# Mutations at a nanobody's interface with a CENP-V/GFA domain protein

The starting design was a 118-residue nanobody that sat against its target with all three CDR loops and part of its framework. The target was a CENP-V/GFA domain-containing protein from leotiomyceta, possibly just one domain of it.

Target sequence: MSSGSCWCGNIKYEFDGDSKHVILCHCLTCQKISGATNTANIPVARDKLTVTSGSPKSHTEKHEDGFNLTKFFCGDCGTTLYKQADADMFATVSLVQAGTLDGPAKDKISQPSAELNVKVRQPWLAEVGAAAQKQGFV

Starting nanobody: EVQLVESGGGLVQPGRSLTLSCAASGFLSEFSPVGWYRQAPGKQRELVAAIIYGLIVYADSVKGRFTISRDNAKNSIYLQMNSLRPEDTALYYCAAGVNRGSELEIYWGQGTQVTVSS

A model of the two together, with the target as the first chain:
Amino acid sequence: MSSGSCWCGNIKYEFDGDSKHVILCHCLTCQKISGATNTANIPVARDKLTVTSGSPKSHTEKHEDGFNLTKFFCGDCGTTLYKQADADMFATVSLVQAGTLDGPAKDKISQPSAELNVKVRQPWLAEVGAAAQKQGFV
Amino acid sequence: EVQLVESGGGLVQPGRSLTLSCAASGFLSEFSPVGWYRQAPGKQRELVAAIIYGLIVYADSVKGRFTISRDNAKNSIYLQMNSLRPEDTALYYCAAGVNRGSELEIYWGQGTQVTVSS
């Protein structure tokens, strides 16, 4: 059982799942959502992710690649906790923002398996280890 | 650019098993999401099972009975269906996602019919 929370602690979540992948996404939307150069995402089945405290707000906008993306965030401190895409098979998962993990799960975030949308990666960032380098989301 | 061809459907009695296969022509990466959907008469198409970034997801109605797998070397996707029930009767579609430039594009097969009845 992994858990996480927003910066102020008002929203807490848990998930029961063995995600073997951490996925870095460099897309322009992820840059805006994070206020950084990318997001680190842990895919989790939607029915295995539970908000245990508080109620996140959501914002939905069309991604530059045509699908709708919803971020779920704390209305008090602004931390984005997870994202959901409505593109077909992706509608079955939530993308937990790895930086919001707490406790042992935070210390065990694995090296990324893939980097997505690498065409817009900041040029001063090197490729991460043996991670697959993808021009798009797959 | 990708074509998907399902096979393995048919008429079976309740409690029996079937294996569906989906052969892809064209490139699928190991990160291409793949899945099986089904549509019964008068109902909306629903997800049965998918593999997304290595995560396997099943609809609640098939958990413990169905198993999705993929063989990247053969560019194929499979659905093992055990303990079939009449409510599993549907047209089953294979789906796969690929990059078209930076955009995600989903390709669909034409479907294979599974009918479960006495």

Residues are numbered sequentially along each chain, not by an antibody scheme. In the starting model, binder P33, Y37, A50, I52 and L104 gathered around target M89 and F90. CDR2 also covered target P43, A45 and V93, while CDR1 and CDR3 met the target's C-terminal stretch, from A132 to V138.

All structures and effects on binding here were inferred by computation, not observed in experiments. Each candidate was built from and compared with the reference, the best design up to that point.

## Around target M89 and F90

The first candidate combined I52Y and A96M. Binder I52 in CDR2 had rested on target M89 and F90, while A96 in CDR3 had only grazed M89. The pair was predicted to diminish binding sharply. Y52 lay against target F90 and V93, M96 found no steady partner, and binder A50 and Y53 lost target M89 and P43, respectively. The larger side chains may have crowded the site, though neither was tested alone.

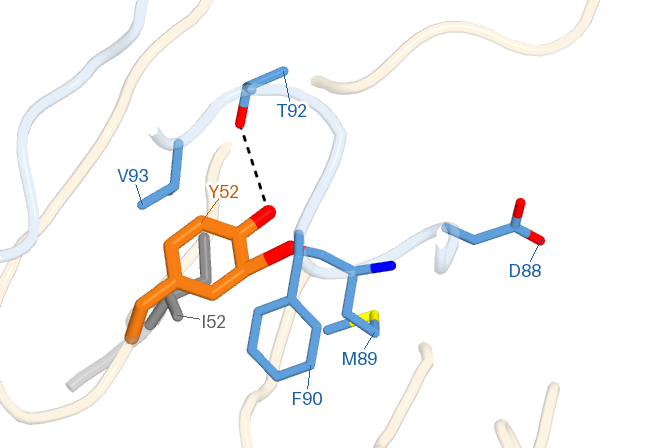
I52Y beside target M89, F90 and V93, with the old side chain in gray, the new one in orange and target residues in blue. These views use one predicted model apiece and draw its polar contacts as dashes; the discussion ignores those that don't recur across predictions.

A95Y enlarged a CDR3 alanine that had scarcely reached target M89. It was predicted to be very harmful. The tyrosine did pack against M89, as did binder L104, but binder Y37 and A50 no longer did. The ring probably displaced existing packing around the methionine.

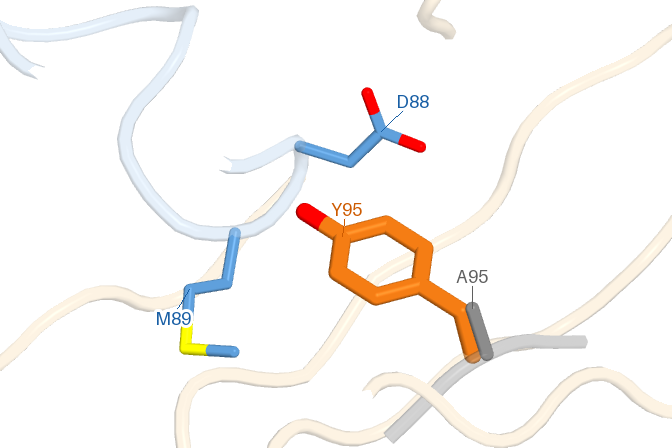
A95Y with target D88 and M89.

Next came L55P with L104W. Binder L55 had covered target P43, V44, A45 and V93, and binder L104 had leaned on target F90 and V138. The predicted effect was strongly harmful. W104 added target A87 and F137, but P55 kept only P43, and binder N99 lost its hydrogen bond to the F137 backbone. Proline may have stripped away CDR2 packing, or tryptophan may have shifted CDR3.

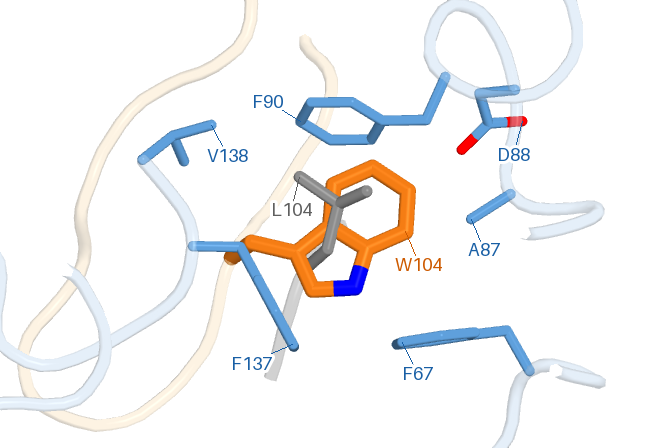
L104W among target A87, F90, F137 and V138.

## The target's C-terminus and the D88 loop

N99Q lengthened a CDR3 residue that had touched target G136 and V138 and hydrogen-bonded to the backbone of F137 and V138. This mutation was predicted to be harmless, with no gain to carry forward. Q99 held G136 and the F137 bond but let go of V138. The shared amide group probably allowed it to do much the same job.

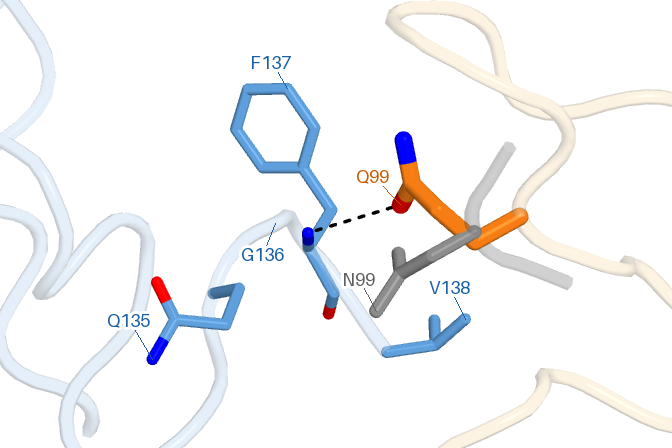
N99Q next to target G136, F137 and V138.

L104V and I106V shortened two CDR3 side chains, which had lain against target F90 and V138 and target D88 and M89, respectively. Predicted binding stayed about level, and the reference was kept. Both valines retained those partners, suggesting that smaller hydrophobic groups sufficed here.

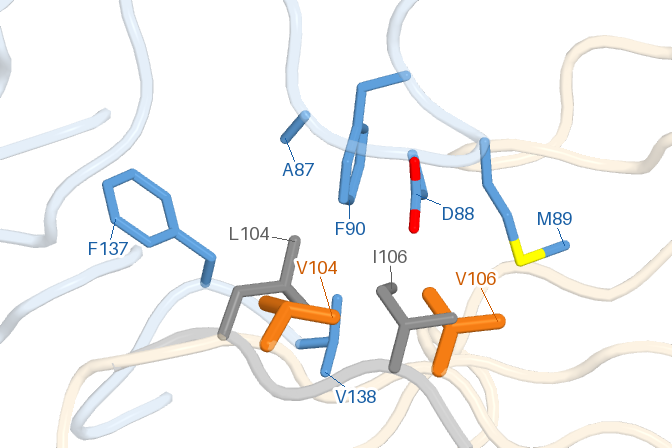
L104V and I106V with target D88, M89, F90 and V138.

Another candidate paired S32Y, at a CDR1 serine that had brushed target V138, with I106R, at the isoleucine on target D88 and M89. Together they were predicted to diminish binding greatly. R106 formed a salt bridge with D88 but left M89, and Y32 hardly reached target K134. Binder F31 also came away from K134 and V138. The new charge pair apparently could not repay the lost packing, whichever mutation caused that loss.

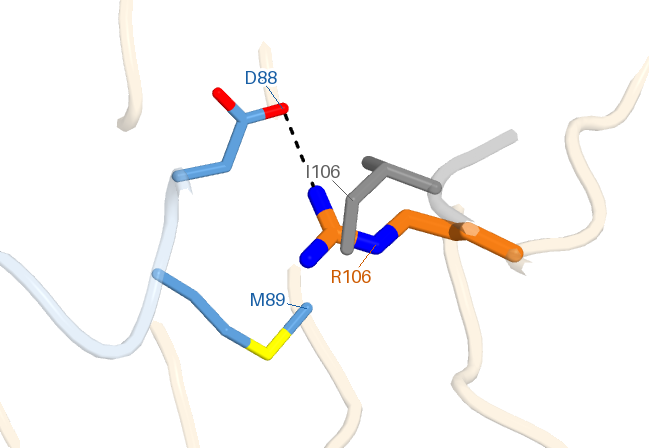
I106R beside target D88 and M89.

P33A and S102G were tried together. Binder P33 in CDR1 had contacted target M89, F90 and V138, and S102 in CDR3 had hydrogen-bonded to target D65. This combination was predicted to be very harmful. A33 kept M89 and F90 but not V138, the D65 bond disappeared, and binder F31 lost target S113, A114 and A132. Proline's rigidity may have been holding CDR1 in place, although its role was not isolated.

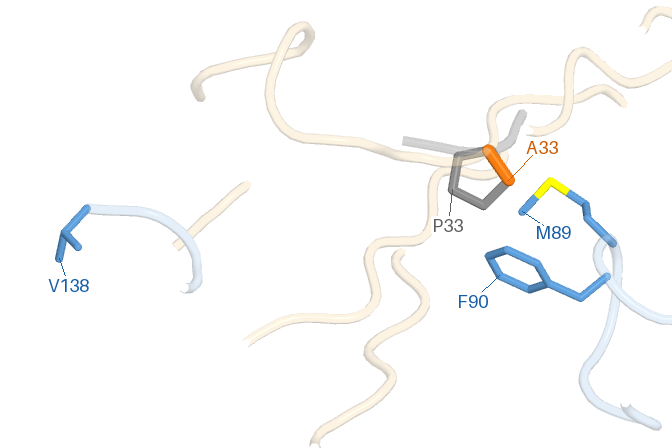
P33A with target M89, F90 and V138.

## CDR2 and the CDR3 rim

G54P replaced a CDR2 glycine that had made only glancing contact with target H21. It was predicted to diminish binding severely. The model gave no reliable placement, so new contacts could not be read. Glycine permits backbone angles that proline forbids, and the loop may have needed them.

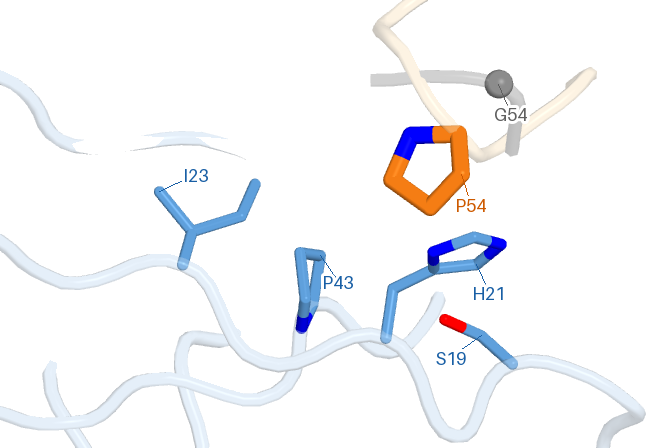
G54P near target H21, I23 and P43.

G97L was then combined with S102G. Binder G97 had lain just within reach of target M89 and V138, while S102 had supplied the bond to target D65. The pair was predicted to be neutral and was not adopted. L97 packed against target D88 and F90, but the D65 bond went, as did binder N99's bond to target F137. Gains and losses may have cancelled. The result also cast more suspicion on P33A in the earlier pair.

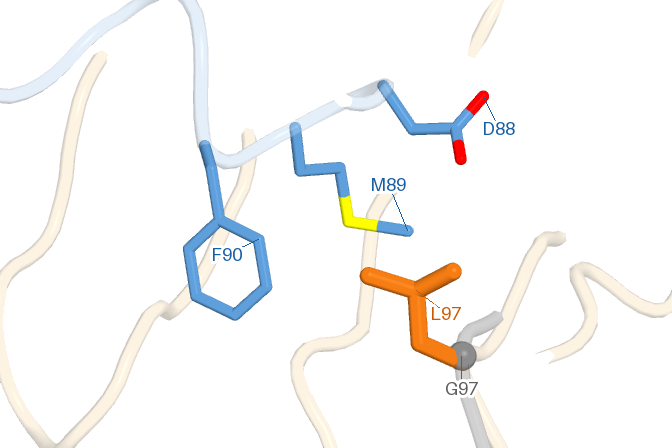
G97L beside target D88, M89 and F90.

S32I and S102R replaced the serine that had skimmed target V138 and the one bonded to target D65. These mutations were predicted to be harmful. Neither new side chain made firm contact, while binder F31 lost target K134 and V138 and binder P33 lost target M89. As with S32Y, bulk at position 32 may have disturbed its CDR1 neighbours.

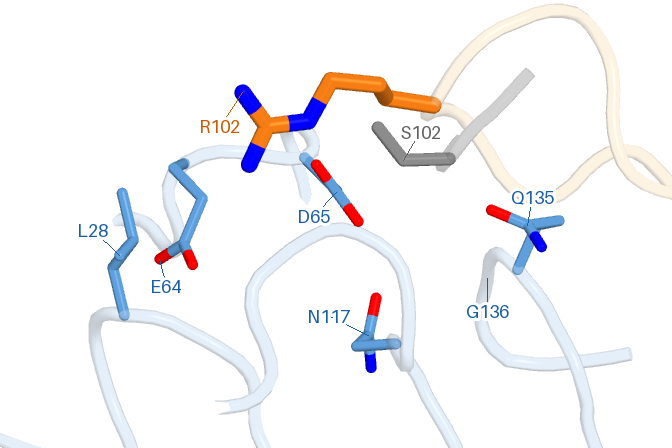
S102R, made alongside S32I, near target L28, E64 and D65.

I52V alone trimmed one carbon from the side chain resting on target M89 and F90. It was predicted to boost binding, and this candidate became the reference. V52 kept both partners and added target V93, with no losses elsewhere. A compact branched residue probably seated better in this hydrophobic patch, consistent with the poor showing of the candidate that carried tyrosine here.

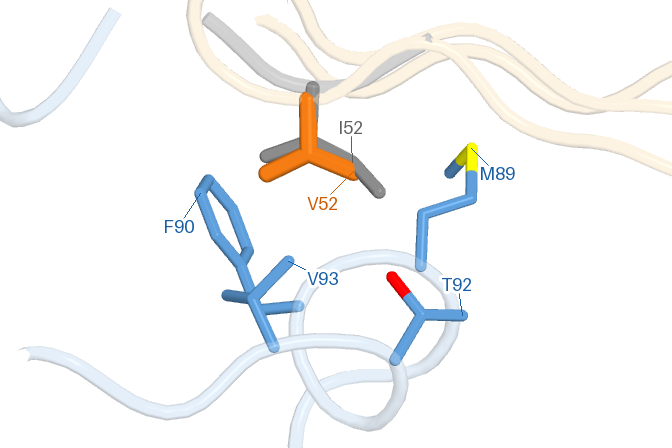
I52V among target M89, F90, T92 and V93.

On the new reference, S102R was tried by itself, at a serine that now only brushed target D65. The mutation was predicted to be harmless but no improvement, so it was left out. R102 made faint contacts with target D65, N117, V120 and Q135 through F137, without a salt bridge. That tolerance pointed toward S32I as the earlier problem, although the backgrounds differed.

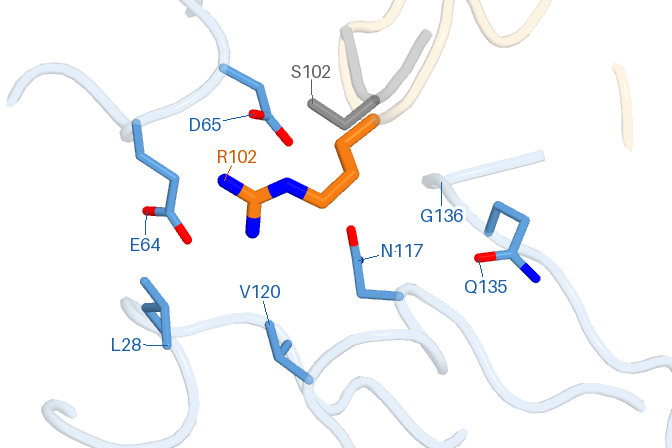
S102R with target D65, N117, V120 and Q135.

## The three loops across the target surface

G97T was paired with N99Q. Binder G97 had been marginally in touch with target M89 and V138, and N99 had engaged target G136 through V138. The combination was predicted to be helpful, and both mutations joined I52V in the reference. T97 lightly touched target D88, M89, F90 and V138, Q99 kept G136 and the F137 backbone bond, and binder L104 traded target V138 for F67. These contacts did not clearly explain the gain. Since N99Q had been neutral in the starting design, threonine may have helped shape CDR3, alone or together with glutamine.

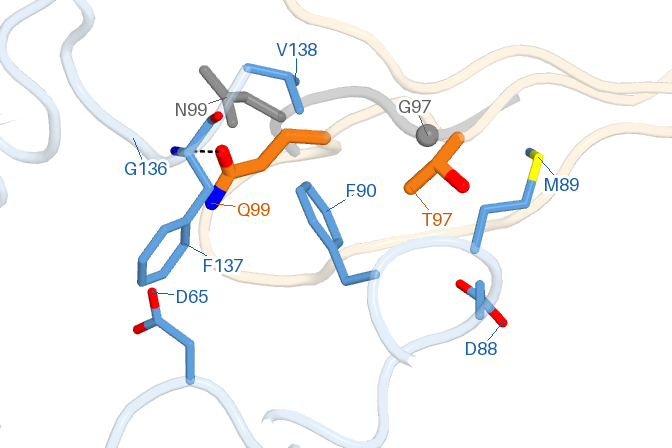
G97T and N99Q with target D88, M89, F90 and G136 through V138.

F31Y and L55V altered CDR1 and CDR2 at once. Binder F31 had lain on target A114, A132, K134 and V138, and L55 on target P43, V44, A45 and V93. They were predicted to boost binding, and both were carried forward. Y31 preserved the ring's packing and added a hydrogen bond to the backbone of target S113, while V55 gave up only V44. The added hydroxyl was a plausible source of the gain, but the smaller valine could also have contributed.

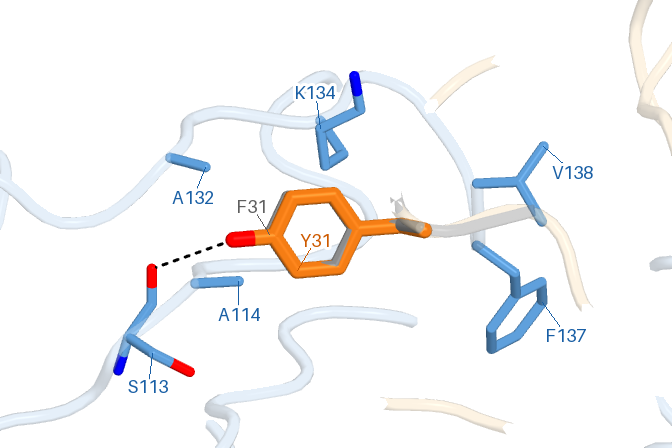
F31Y among target S113, A114, A132, K134 and V138.

V55L and T97D restored leucine where valine had met target P43, A45 and V93, and placed an acid where threonine had loosely bordered target D88, M89, F90 and V138. This candidate was predicted to diminish binding and was set aside. D97 hydrogen-bonded to the M89 backbone but brought its negative charge close to D88. L55 touched V44 and V93, losing P43 and A45. Charge repulsion, poorer CDR2 packing or both may have been responsible.

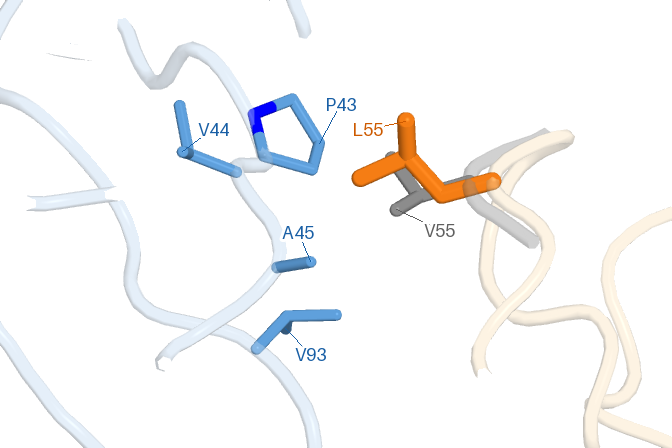
V55L beside target P43, V44, A45 and V93.

## The whole interface

The best design carried F31Y, I52V, L55V, G97T and N99Q. Together these were predicted to boost binding greatly over the start, and the interface was modelled with confidence.

Final nanobody: EVQLVESGGGLVQPGRSLTLSCAASGFLSEYSPVGWYRQAPGKQRELVAAIVYGVIVYADSVKGRFTISRDNAKNSIYLQMNSLRPEDTALYYCAATVQRGSELEIYWGQGTQVTVSS

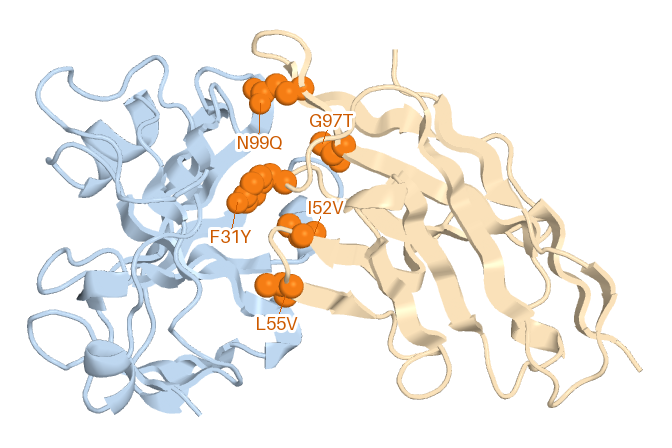
The final complex, with the target in pale blue, the binder in pale orange and side chains that differ from the start as orange spheres.

The predictions favored compact hydrophobic side chains around target M89, F90 and V93, supplied by binder P33, A50 and V52, with V55 and V57 extending the cover toward target P43, A45 and T92. Aromatic rings suited particular sites: binder Y37 lay on target M89, while Y31 and Y53 combined packing with hydrogen bonds to the target backbone at S113 and F137. Binder S29 and K63 provided polar links to target K134 and D47, though neither was varied. In CDR3, the favored pattern was threonine at 97, an amide at 99 and aliphatic residues at 104 and 106, with position 102 appearing tolerant.

The predictions disfavored tyrosine at binder position 95 and proline at 54. With less certainty, because the mutations came in pairs, they also argued against bulk at 32 and 52, removing P33, proline at 55, and a charge at 97 or 106 beside target D88. Overall, they favored modest changes that preserved the existing packing over large side chains that gained contacts at their neighbours' expense.